Client: My target is the LSM domain protein from Staphylococcus marylandisciuri: MSFKLWEFEYKQVEMRLDNGKILKGTAFDFDDKEDNDSGYDSISIKTAGGTFDIDENRIVSIKEIK

My starting antibody Fv is: VH: EVQLVESGPALVKPTQTLTLTCSFSGFSLSTSRVRVSWIRQPPGKALEWLALIVILDSSDYITYSSSLKTRLTISKDTSKSQVVLTMTNMDPVDTATYYCARSGGSGPYTYKPFDLWGRGTLVTVSS VL: QPVLTQPPSASGTPGQRVTISCSGSSSNSKLRGVSWYQQVPGTAPKLLIYGKSNRASGVPDRFSGSKSATSASLAISGLQSEDEADYYCAAVEKGLDGATVFGGGTKLTVL

This is the structural model for those sequences.
Amino acid sequence: MSFKLWEFEYKQVEMRLDNGKILKGTAFDFDDKEDNDSGYDSISIKTAGGTFDIDENRIVSIKEIK
Amino acid sequence: EVQLVESGPALVKPTQTLTLTCSFSGFSLSTSRVRVSWIRQPPGKALEWLALIVILDSSDYITYSSSLKTRLTISKDTSKSQVVLTMTNMDPVDTATYYCARSGGSGPYTYKPFDLWGRGTLVTVSS
Amino acid sequence: QPVLTQPPSASGTPGQRVTISCSGSSSNSKLRGVSWYQQVPGTAPKLLIYGKSNRASGVPDRFSGSKSATSASLAISGLQSEDEADYYCAAVEKGLDGATVFGGGTKLTVL
Repeated sequence: MSFKLWEFEYKQVEMRLDNGKILKGTAFDFDDKEDNDSGYDSISIKTAGGTFDIDENRIVSIKEIK
Repeated sequence: EVQLVESGPALVKPTQTLTLTCSFSGFSLSTSRVRVSWIRQPPGKALEWLALIVILDSSDYITYSSSLKTRLTISKDTSKSQVVLTMTNMDPVDTATYYCARSGGSGPYTYKPFDLWGRGTLVTVSS
Repeated sequence: QPVLTQPPSASGTPGQRVTISCSGSSSNSKLRGVSWYQQVPGTAPKLLIYGKSNRASGVPDRFSGSKSATSASLAISGLQSEDEADYYCAAVEKGLDGATVFGGGTKLTVL
């Protein structure tokens, strides 16, 4: 499923991953699949616990929060 | 036809606060996702990114160079089509040409980082 | 201040092909949004290459770019005397809170 990750740049998001983790934080630095060695679009998320770079194939759901 | 022009003092004494203004013409800062950075270059040295403001419908997104974060403030004045950089506690090592630059594009496949630069303004600190 | 690694200088003769490398501040750092800039002395930088290999408007096709996860390269084929300039890469280096980072610059001399 495509999430159009670039639409979430600079927004507060809740992201649920395929391993059950839920990340909350600021989305930033969208990167398209042609730039990524993984072959997937990706987006970074800055959380209280750190900054993570997440490939789209790992994302089950993403939504903007307040 | 879109232009950026930097303005500010050419000479600043050590410890003073520098205020630089980037003025836009041919483009509105009230448009969502306008991306403006400040970048400096000491004479004969490399480019150094300082700060970014992304203008959003909601709260703006702002980030700073980690090494200069405590000295920098970036803000906007939409009514004057300006972006402003303030840098506190200036030192002779901060002597540089200061540029503002816009990153263009409204989506991921049209994004062009720093595709428009001002001509730069030289700021000399001290002596 | 983090800096992407570029060779400080490069040289070639007219007609030759020259490459300029760009890599992160550590061997494991991923680079995102790599772009390349030409700066003729006394002028502002000018965007050459963005994304992986897209040329900015008006940039000759003898300029090309390539990228891996942790490094990037600018190639200039058919070298001309007007290509003598400073060249900078820029990227977002993963693991550095998403801040934009420039390379240290490469002074290209056309002999």

Where does it sit?

Consultant: Structures and binding effects here are inferred by computation, not observed. Numbering is sequential along each chain; antibody residues carry VH or VL, and unprefixed residues are the target's.

The site mixes acids, including E9, D29, D31 and D53, with the aromatics W6, Y10, F28 and F30. VH V54, VH L56 and VH Y61 gather around Y10, while VH P108 rests against W6 and F30. Salt bridges join VH R35 to E9, VL R32 to D29, and VL K94 to D53. This design is our reference until a variant beats it.

Client: What happens with VH R33Y, VH P108L, VH Y109A and VL R32W?

Consultant: They are predicted to be severely damaging. No reliable pose emerges, so the new contacts are unknown. The variant removes two arginines that hydrogen-bond to the target's backbone, plus the proline against W6 and F30. Any of these losses could matter.

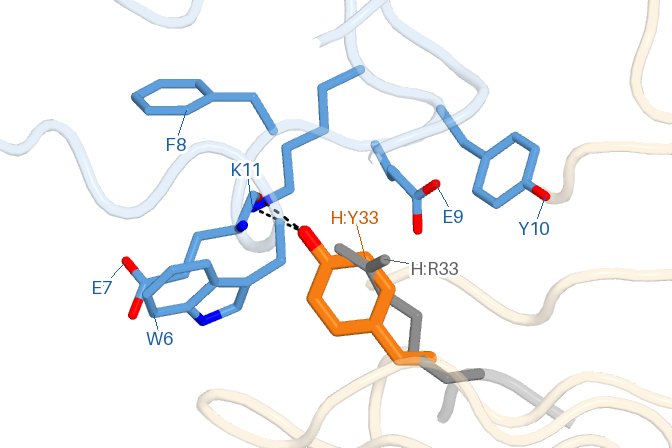
VH R33Y near target E7, E9 and Y10, with the old side chain gray, the new one orange and target residues blue. Here and below, any dashes link polar atoms that lie close in one sampled model; the text counts only contacts that most of the models share.

Client: And VH R33K, VH V54I, VL R32A and VL G51R?

Consultant: This set is predicted to be tolerated, without gain, so the reference stays. VH K33 pairs with E9, and VH I54 still meets Y10. VL A32 gives up the D29 salt bridge, but VL R51 in CDR-L2 forms new ones with D32 and E34, possibly compensating.

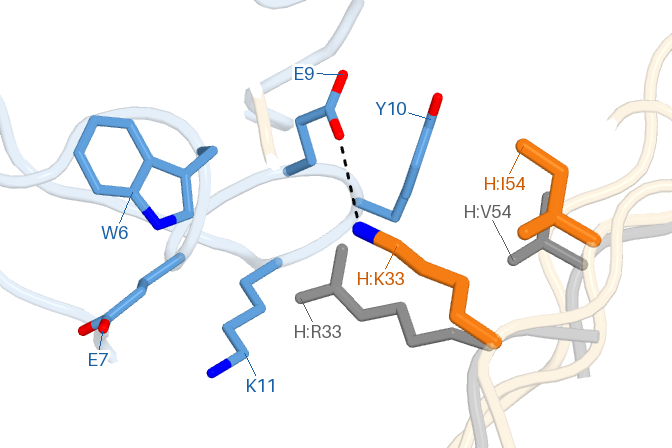
VH R33K and VH V54I near target E7, E9 and Y10.

Client: What about VL R32H alone, in CDR-L1?

Consultant: It is predicted to be tolerated, about level with the reference, and is not kept. Histidine trades the D29 salt bridge and the backbone bonds to D29 and F30 for a hydrogen bond to D31, apparently an even exchange.

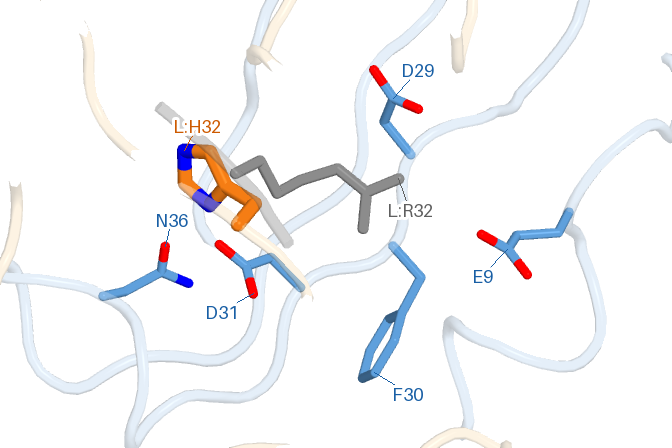
VL R32H beside target D29, F30 and D31.

Client: And VL G98V, in CDR-L3?

Consultant: That too is predicted to be tolerated, with no benefit to carry forward. The glycine only grazes F28 and D29, and valine finds no lasting contact for its added bulk.

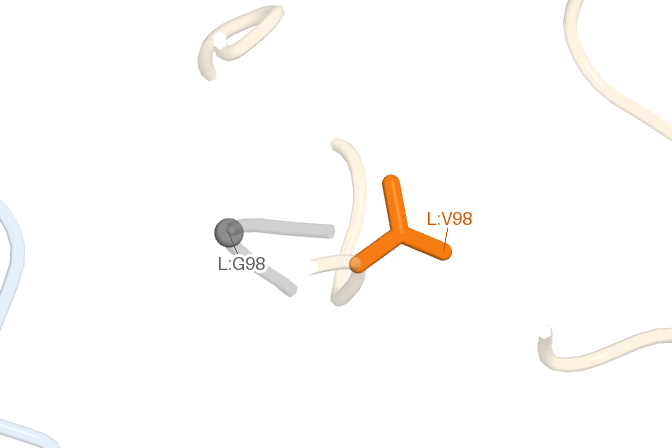
VL G98V, with the old binder overlaid on the new pose and no target residue close enough to draw.

Client: How does VL R32K fare?

Consultant: It is predicted to be strongly advantageous and becomes the reference. Lysine keeps arginine's D29 salt bridge and backbone bonds to D29 and F30. The differences lie elsewhere: VL K94 gains bonds to D31 and N36, while VH R33 leaves the E7 backbone and the like-charged K11 and settles against Y10. The slimmer cation may let its neighbours fit better.

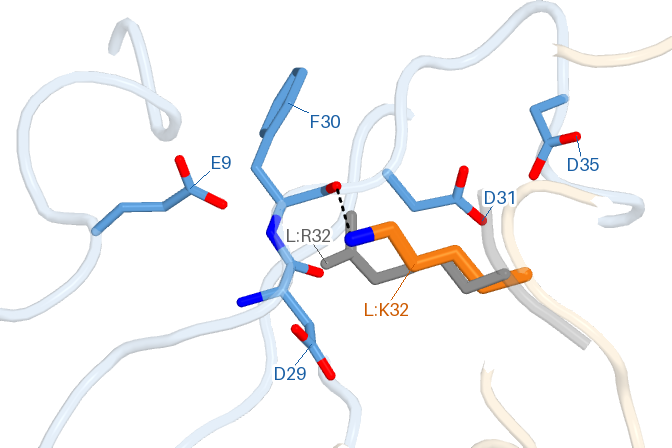
VL R32K beside target D29, F30 and D31.

Client: From there, what of VH R35H, VH V54H, VL K32H and VL G98V?

Consultant: The combination is predicted to be severely damaging, and yields no trustworthy pose. Mostly neutral histidines replace the cations paired with E9 and D29, as well as a valine against Y10. Weakening both chains' footholds together may be too much.

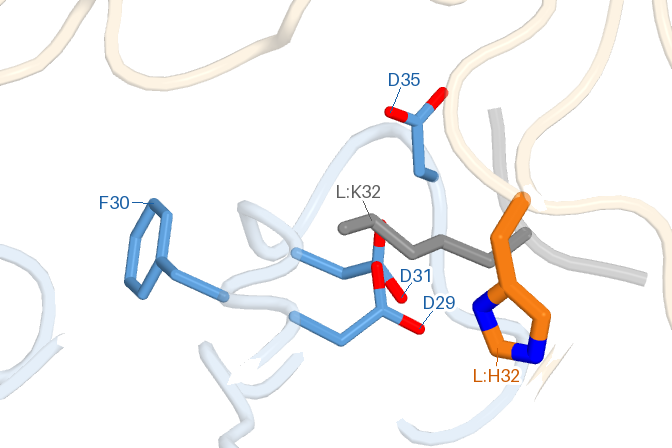
VL K32H near target D29, F30 and D31.

Client: What does VH Y111I do in CDR-H3?

Consultant: It is predicted to be damaging. Neither residue holds a steady target contact, so the effect seems indirect. VL K32 turns from its bonds with D29 and F30 toward S44 and D53, and VL G33 loses its backbone bond to D35.

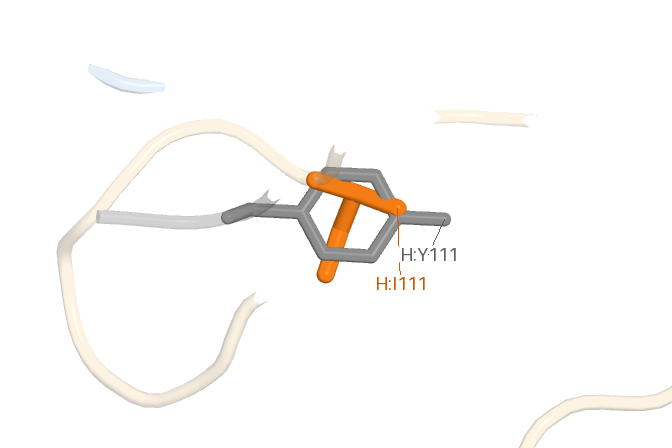
VH Y111I, with no target residue near enough to show.

Client: And VL K94N, in CDR-L3?

Consultant: This single change is predicted to be severely damaging. Lysine bridges D31 and D53 and hydrogen-bonds to N36, whereas the shorter, neutral asparagine merely brushes D29 and S44. VL K30 picks up D53, but that appears a poor substitute for a cation reaching between the acids.

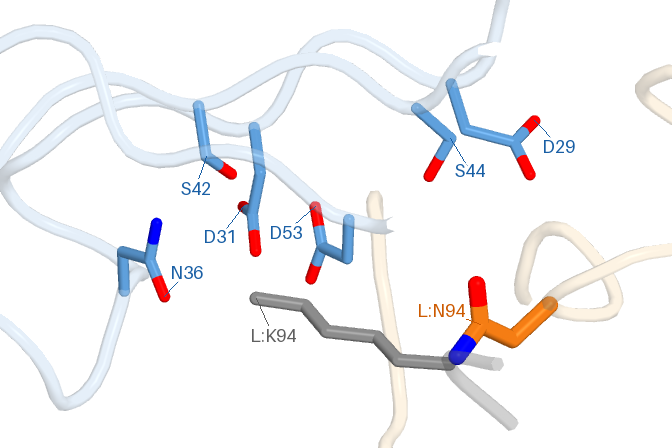
VL K94N among target D29, D31, N36 and D53.

Client: Suppose we combine VH V54S, VH P108M, VL K30R and VL K32N?

Consultant: That is predicted to be highly damaging. The pose shifts, VH S54 scarcely reaches Y10, and VH M108 loses proline's packing against W6 and F30. VL R30 and VL N32 lack the former salt bridges to D37 and D29, respectively. Packing and charge pairing both suffer, so no one change can be blamed.

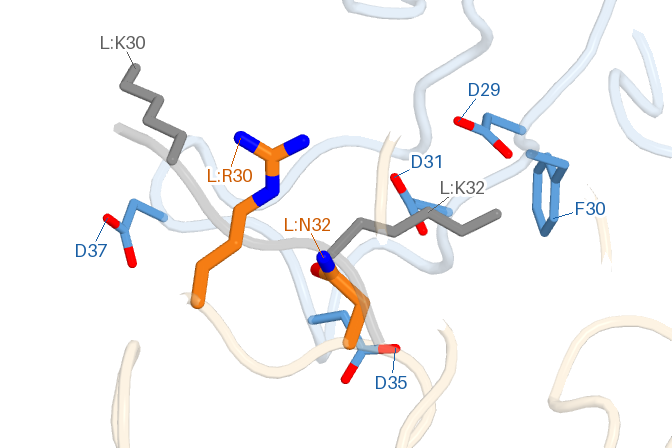
VL K32N and VL K30R near target D29, D31, D35 and D37.

Client: What about VH Y61H with VL L96I, VL D97V and VL G98A?

Consultant: Together they are predicted to be severely damaging. In CDR-H2, tyrosine spans Y10, T26 and F28, while the smaller histidine reaches only Y10. VL I96 stays marginal. VL V97 gains packing against F28 and K46, and VL A98 against Y10, but VH R33 loses its E9 salt bridge. The added hydrophobic contact apparently fails to cover the losses.

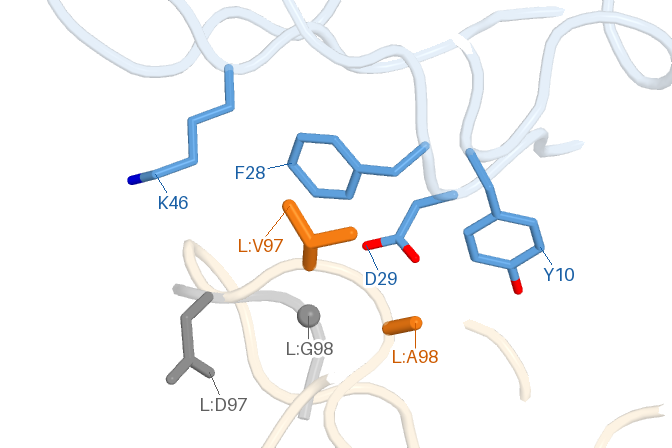
VL D97V and VL G98A near target Y10, F28 and K46, with the old binder overlaid on the new pose.

Client: And VH Y109H, VL K32S, VL G95S and VL L96F?

Consultant: This variant is predicted to be damaging. VH H109 hydrogen-bonds to D32 where tyrosine packed, and neither new CDR-L3 residue holds the target. VL S32 offers a hydrogen bond to D31 in place of lysine's broad grip on D29, F30 and D31, a plausible source of the cost.

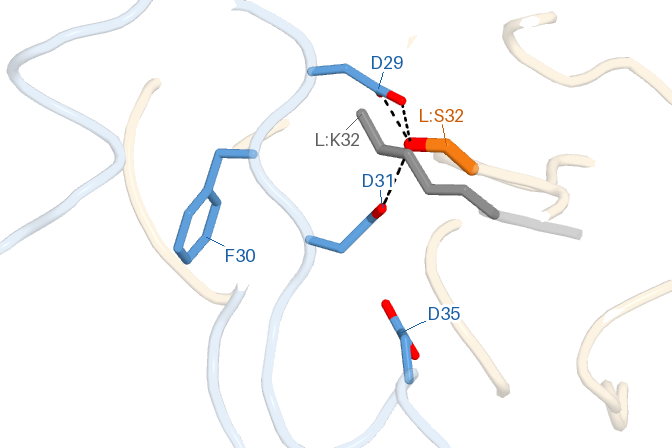
VL K32S beside target D29, F30 and D31.

Client: How about VH R33K, VL L31W, VL K32H and VL G33V?

Consultant: These are also predicted to be damaging. VH K33 retains E9 and Y10 and adds a bond to the W6 backbone, so the trouble may lie in CDR-L1. There VL W31 finds no partner, VL H32 lacks the D29 salt bridge, and VL V33 loses glycine's backbone bond to D35.

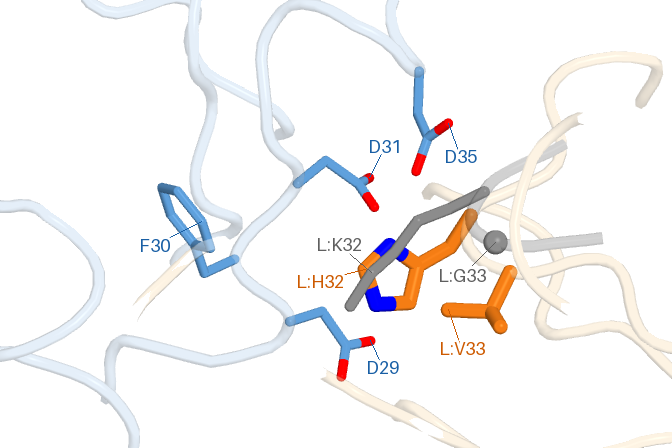
VL K32H and VL G33V near target D29, D31 and D35.

Client: What does VH Y109E do by itself?

Consultant: It is predicted to be damaging. Tyrosine lies against D32, while glutamate makes no stable contact, perhaps because the two acids repel. VH R33 also loses its E9 salt bridge and Y10 packing.

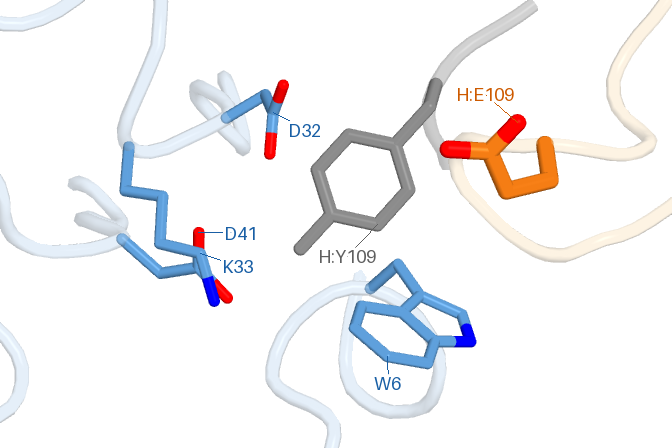
VH Y109E near target W6, D32, K33 and D41.

Client: And VH R35Y, VH Y109L, VL K32R and VL T100R?

Consultant: The set is predicted to be advantageous, and all four changes enter the reference. In a shifted pose, VH Y35 in CDR-H1 hydrogen-bonds to E9 and lays its ring against Y10, replacing arginine's salt bridge and hydrogen bond. VL R32 bridges both D29 and D31, though without lysine's backbone bonds. VH L109 only skims D32, and VL R100 has no steady partner. No change is isolated, and arginine's return suggests that the preferred cation at VL 32 depends on its surroundings.

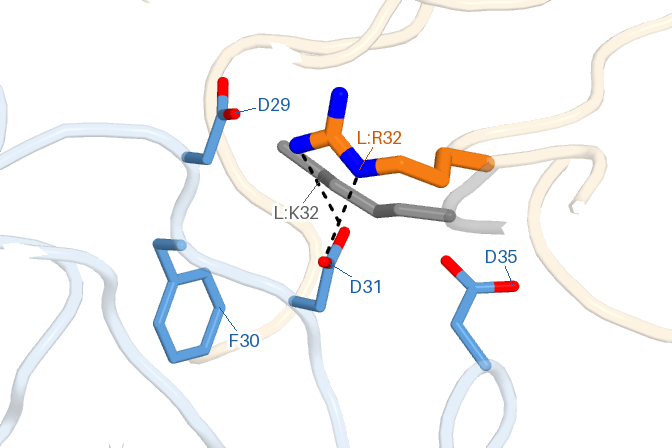
VL K32R beside target D29, F30 and D31.

Client: On that reference, what about VL E93L in CDR-L3?

Consultant: It is predicted to be severely damaging. Glutamate hardly meets D29 and leucine holds nothing, so direct contacts don't explain it. Elsewhere, VL K94 loses its D29 salt bridge, VL L96 leaves K46, and VH K112 loses the F30 backbone. The glutamate may help position the binder's own loops.

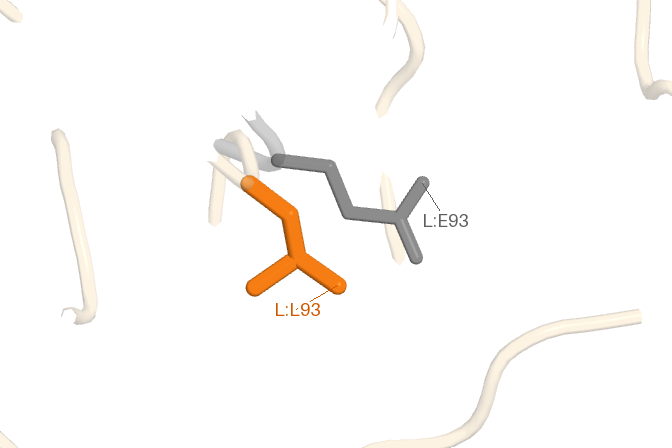
VL E93L, with no target residue within drawing range.

Client: And VH S106D, VH L109Y, VH T110D and VL A99P?

Consultant: They are predicted to be highly damaging. VH Y109 regains packing against D32, while the other positions have no steady contact before or after. Yet VL K67 and VL K94 lose salt bridges to D35 and D29, respectively. Extra acids near an acidic target, or a loop constrained by proline, could be responsible.

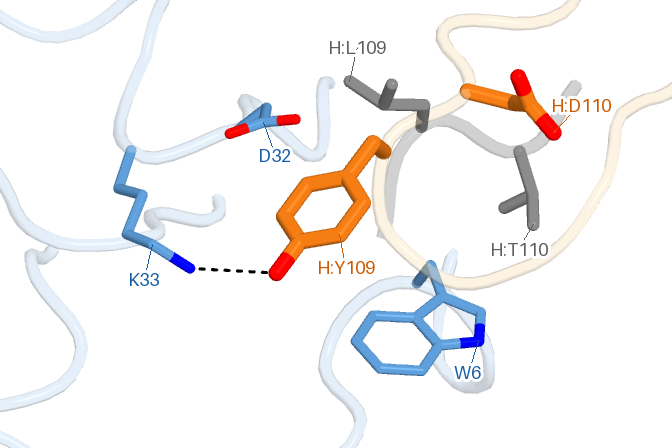
VH L109Y and VH T110D near target W6, D32 and K33.

Client: What of VH G107F, VH L109R, VH K112L and VL K30H?

Consultant: On balance, this is predicted to be damaging. VH R109 gains W6 packing and salt bridges to D32 and D41, albeit near the positive K33. However, VH F107 finds no partner, VH L112 loses the bond to the F30 backbone, and VL H30 gives up D31 and N36. VH P108 also leaves W6. These losses seem to outweigh the new pairs.

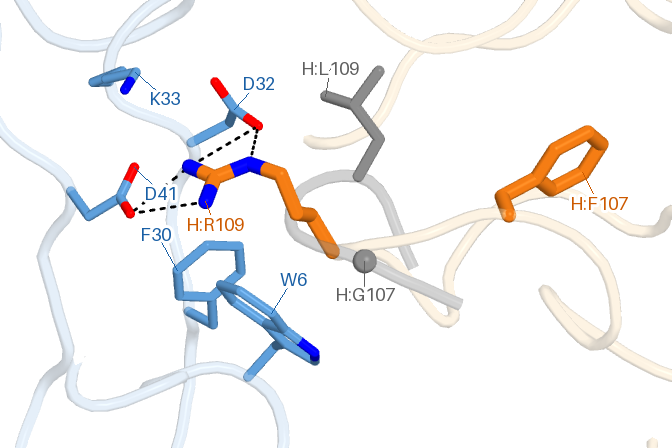
VH L109R and VH G107F near target W6, D32, K33 and D41.

Client: How does VL K94N behave on this reference?

Consultant: Again it is predicted to be severely damaging. Here lysine bridges D29 and D53 and hydrogen-bonds to S44, and asparagine keeps none of that. The same result in two backgrounds argues that this lysine's charge and reach matter.

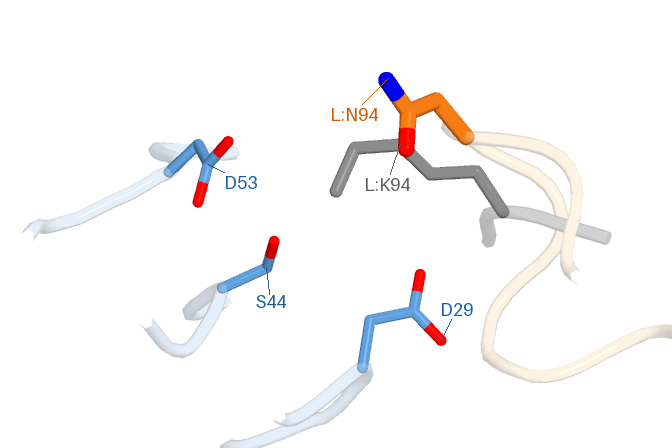
VL K94N near target D29, S44 and D53.

Client: Which design comes out best overall?

Consultant: The one carrying VH R35Y, VH Y109L and VL T100R, with VL 32 back at its original arginine. It is predicted to be strongly advantageous over the start, with moderate confidence in the modelled interface.

Its sequence is: VH: EVQLVESGPALVKPTQTLTLTCSFSGFSLSTSRVYVSWIRQPPGKALEWLALIVILDSSDYITYSSSLKTRLTISKDTSKSQVVLTMTNMDPVDTATYYCARSGGSGPLTYKPFDLWGRGTLVTVSS VL: QPVLTQPPSASGTPGQRVTISCSGSSSNSKLRGVSWYQQVPGTAPKLLIYGKSNRASGVPDRFSGSKSATSASLAISGLQSEDEADYYCAAVEKGLDGARVFGGGTKLTVL

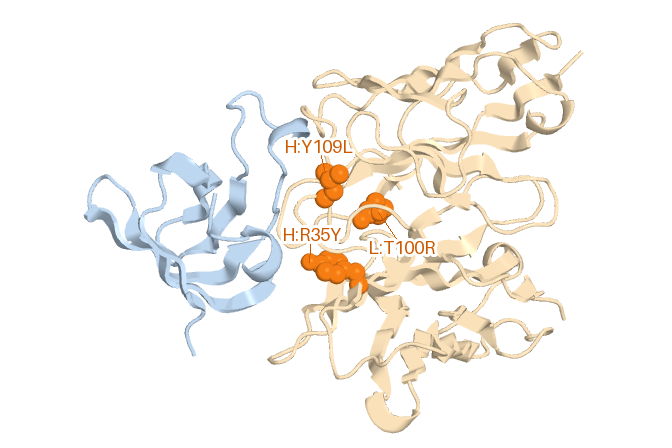
The whole final complex, with the target pale blue, the binder pale orange and side chains that differ from the start as orange spheres.

Client: So what does this target want from a binder?

Consultant: The predictions favor long cations facing D29, D31 and D53. VL K94 has the clearest support. Lysine or arginine at VL 32 features in each reference, although histidine matches arginine in the starting background. VL K30, framework VL K67 and the VL G33 backbone extend the polar network to N36 and D35.

They also favor hydrophobic and aromatic cover for Y10, from VH Y35, VH V54, VH L56 and VH Y61, with VH P108 against W6 and F30. VH R33 and VH K112 supply hydrogen bonds to the target's backbone. Those preferences rest on contacts and combined changes, so they are less certain.

They disfavor adding acids to CDR-H3 and trading several established contacts for new bulk or new salt bridges. They also argue for keeping VL E93 and VH Y111, where an aliphatic replacement is costly even when the original makes little direct contact.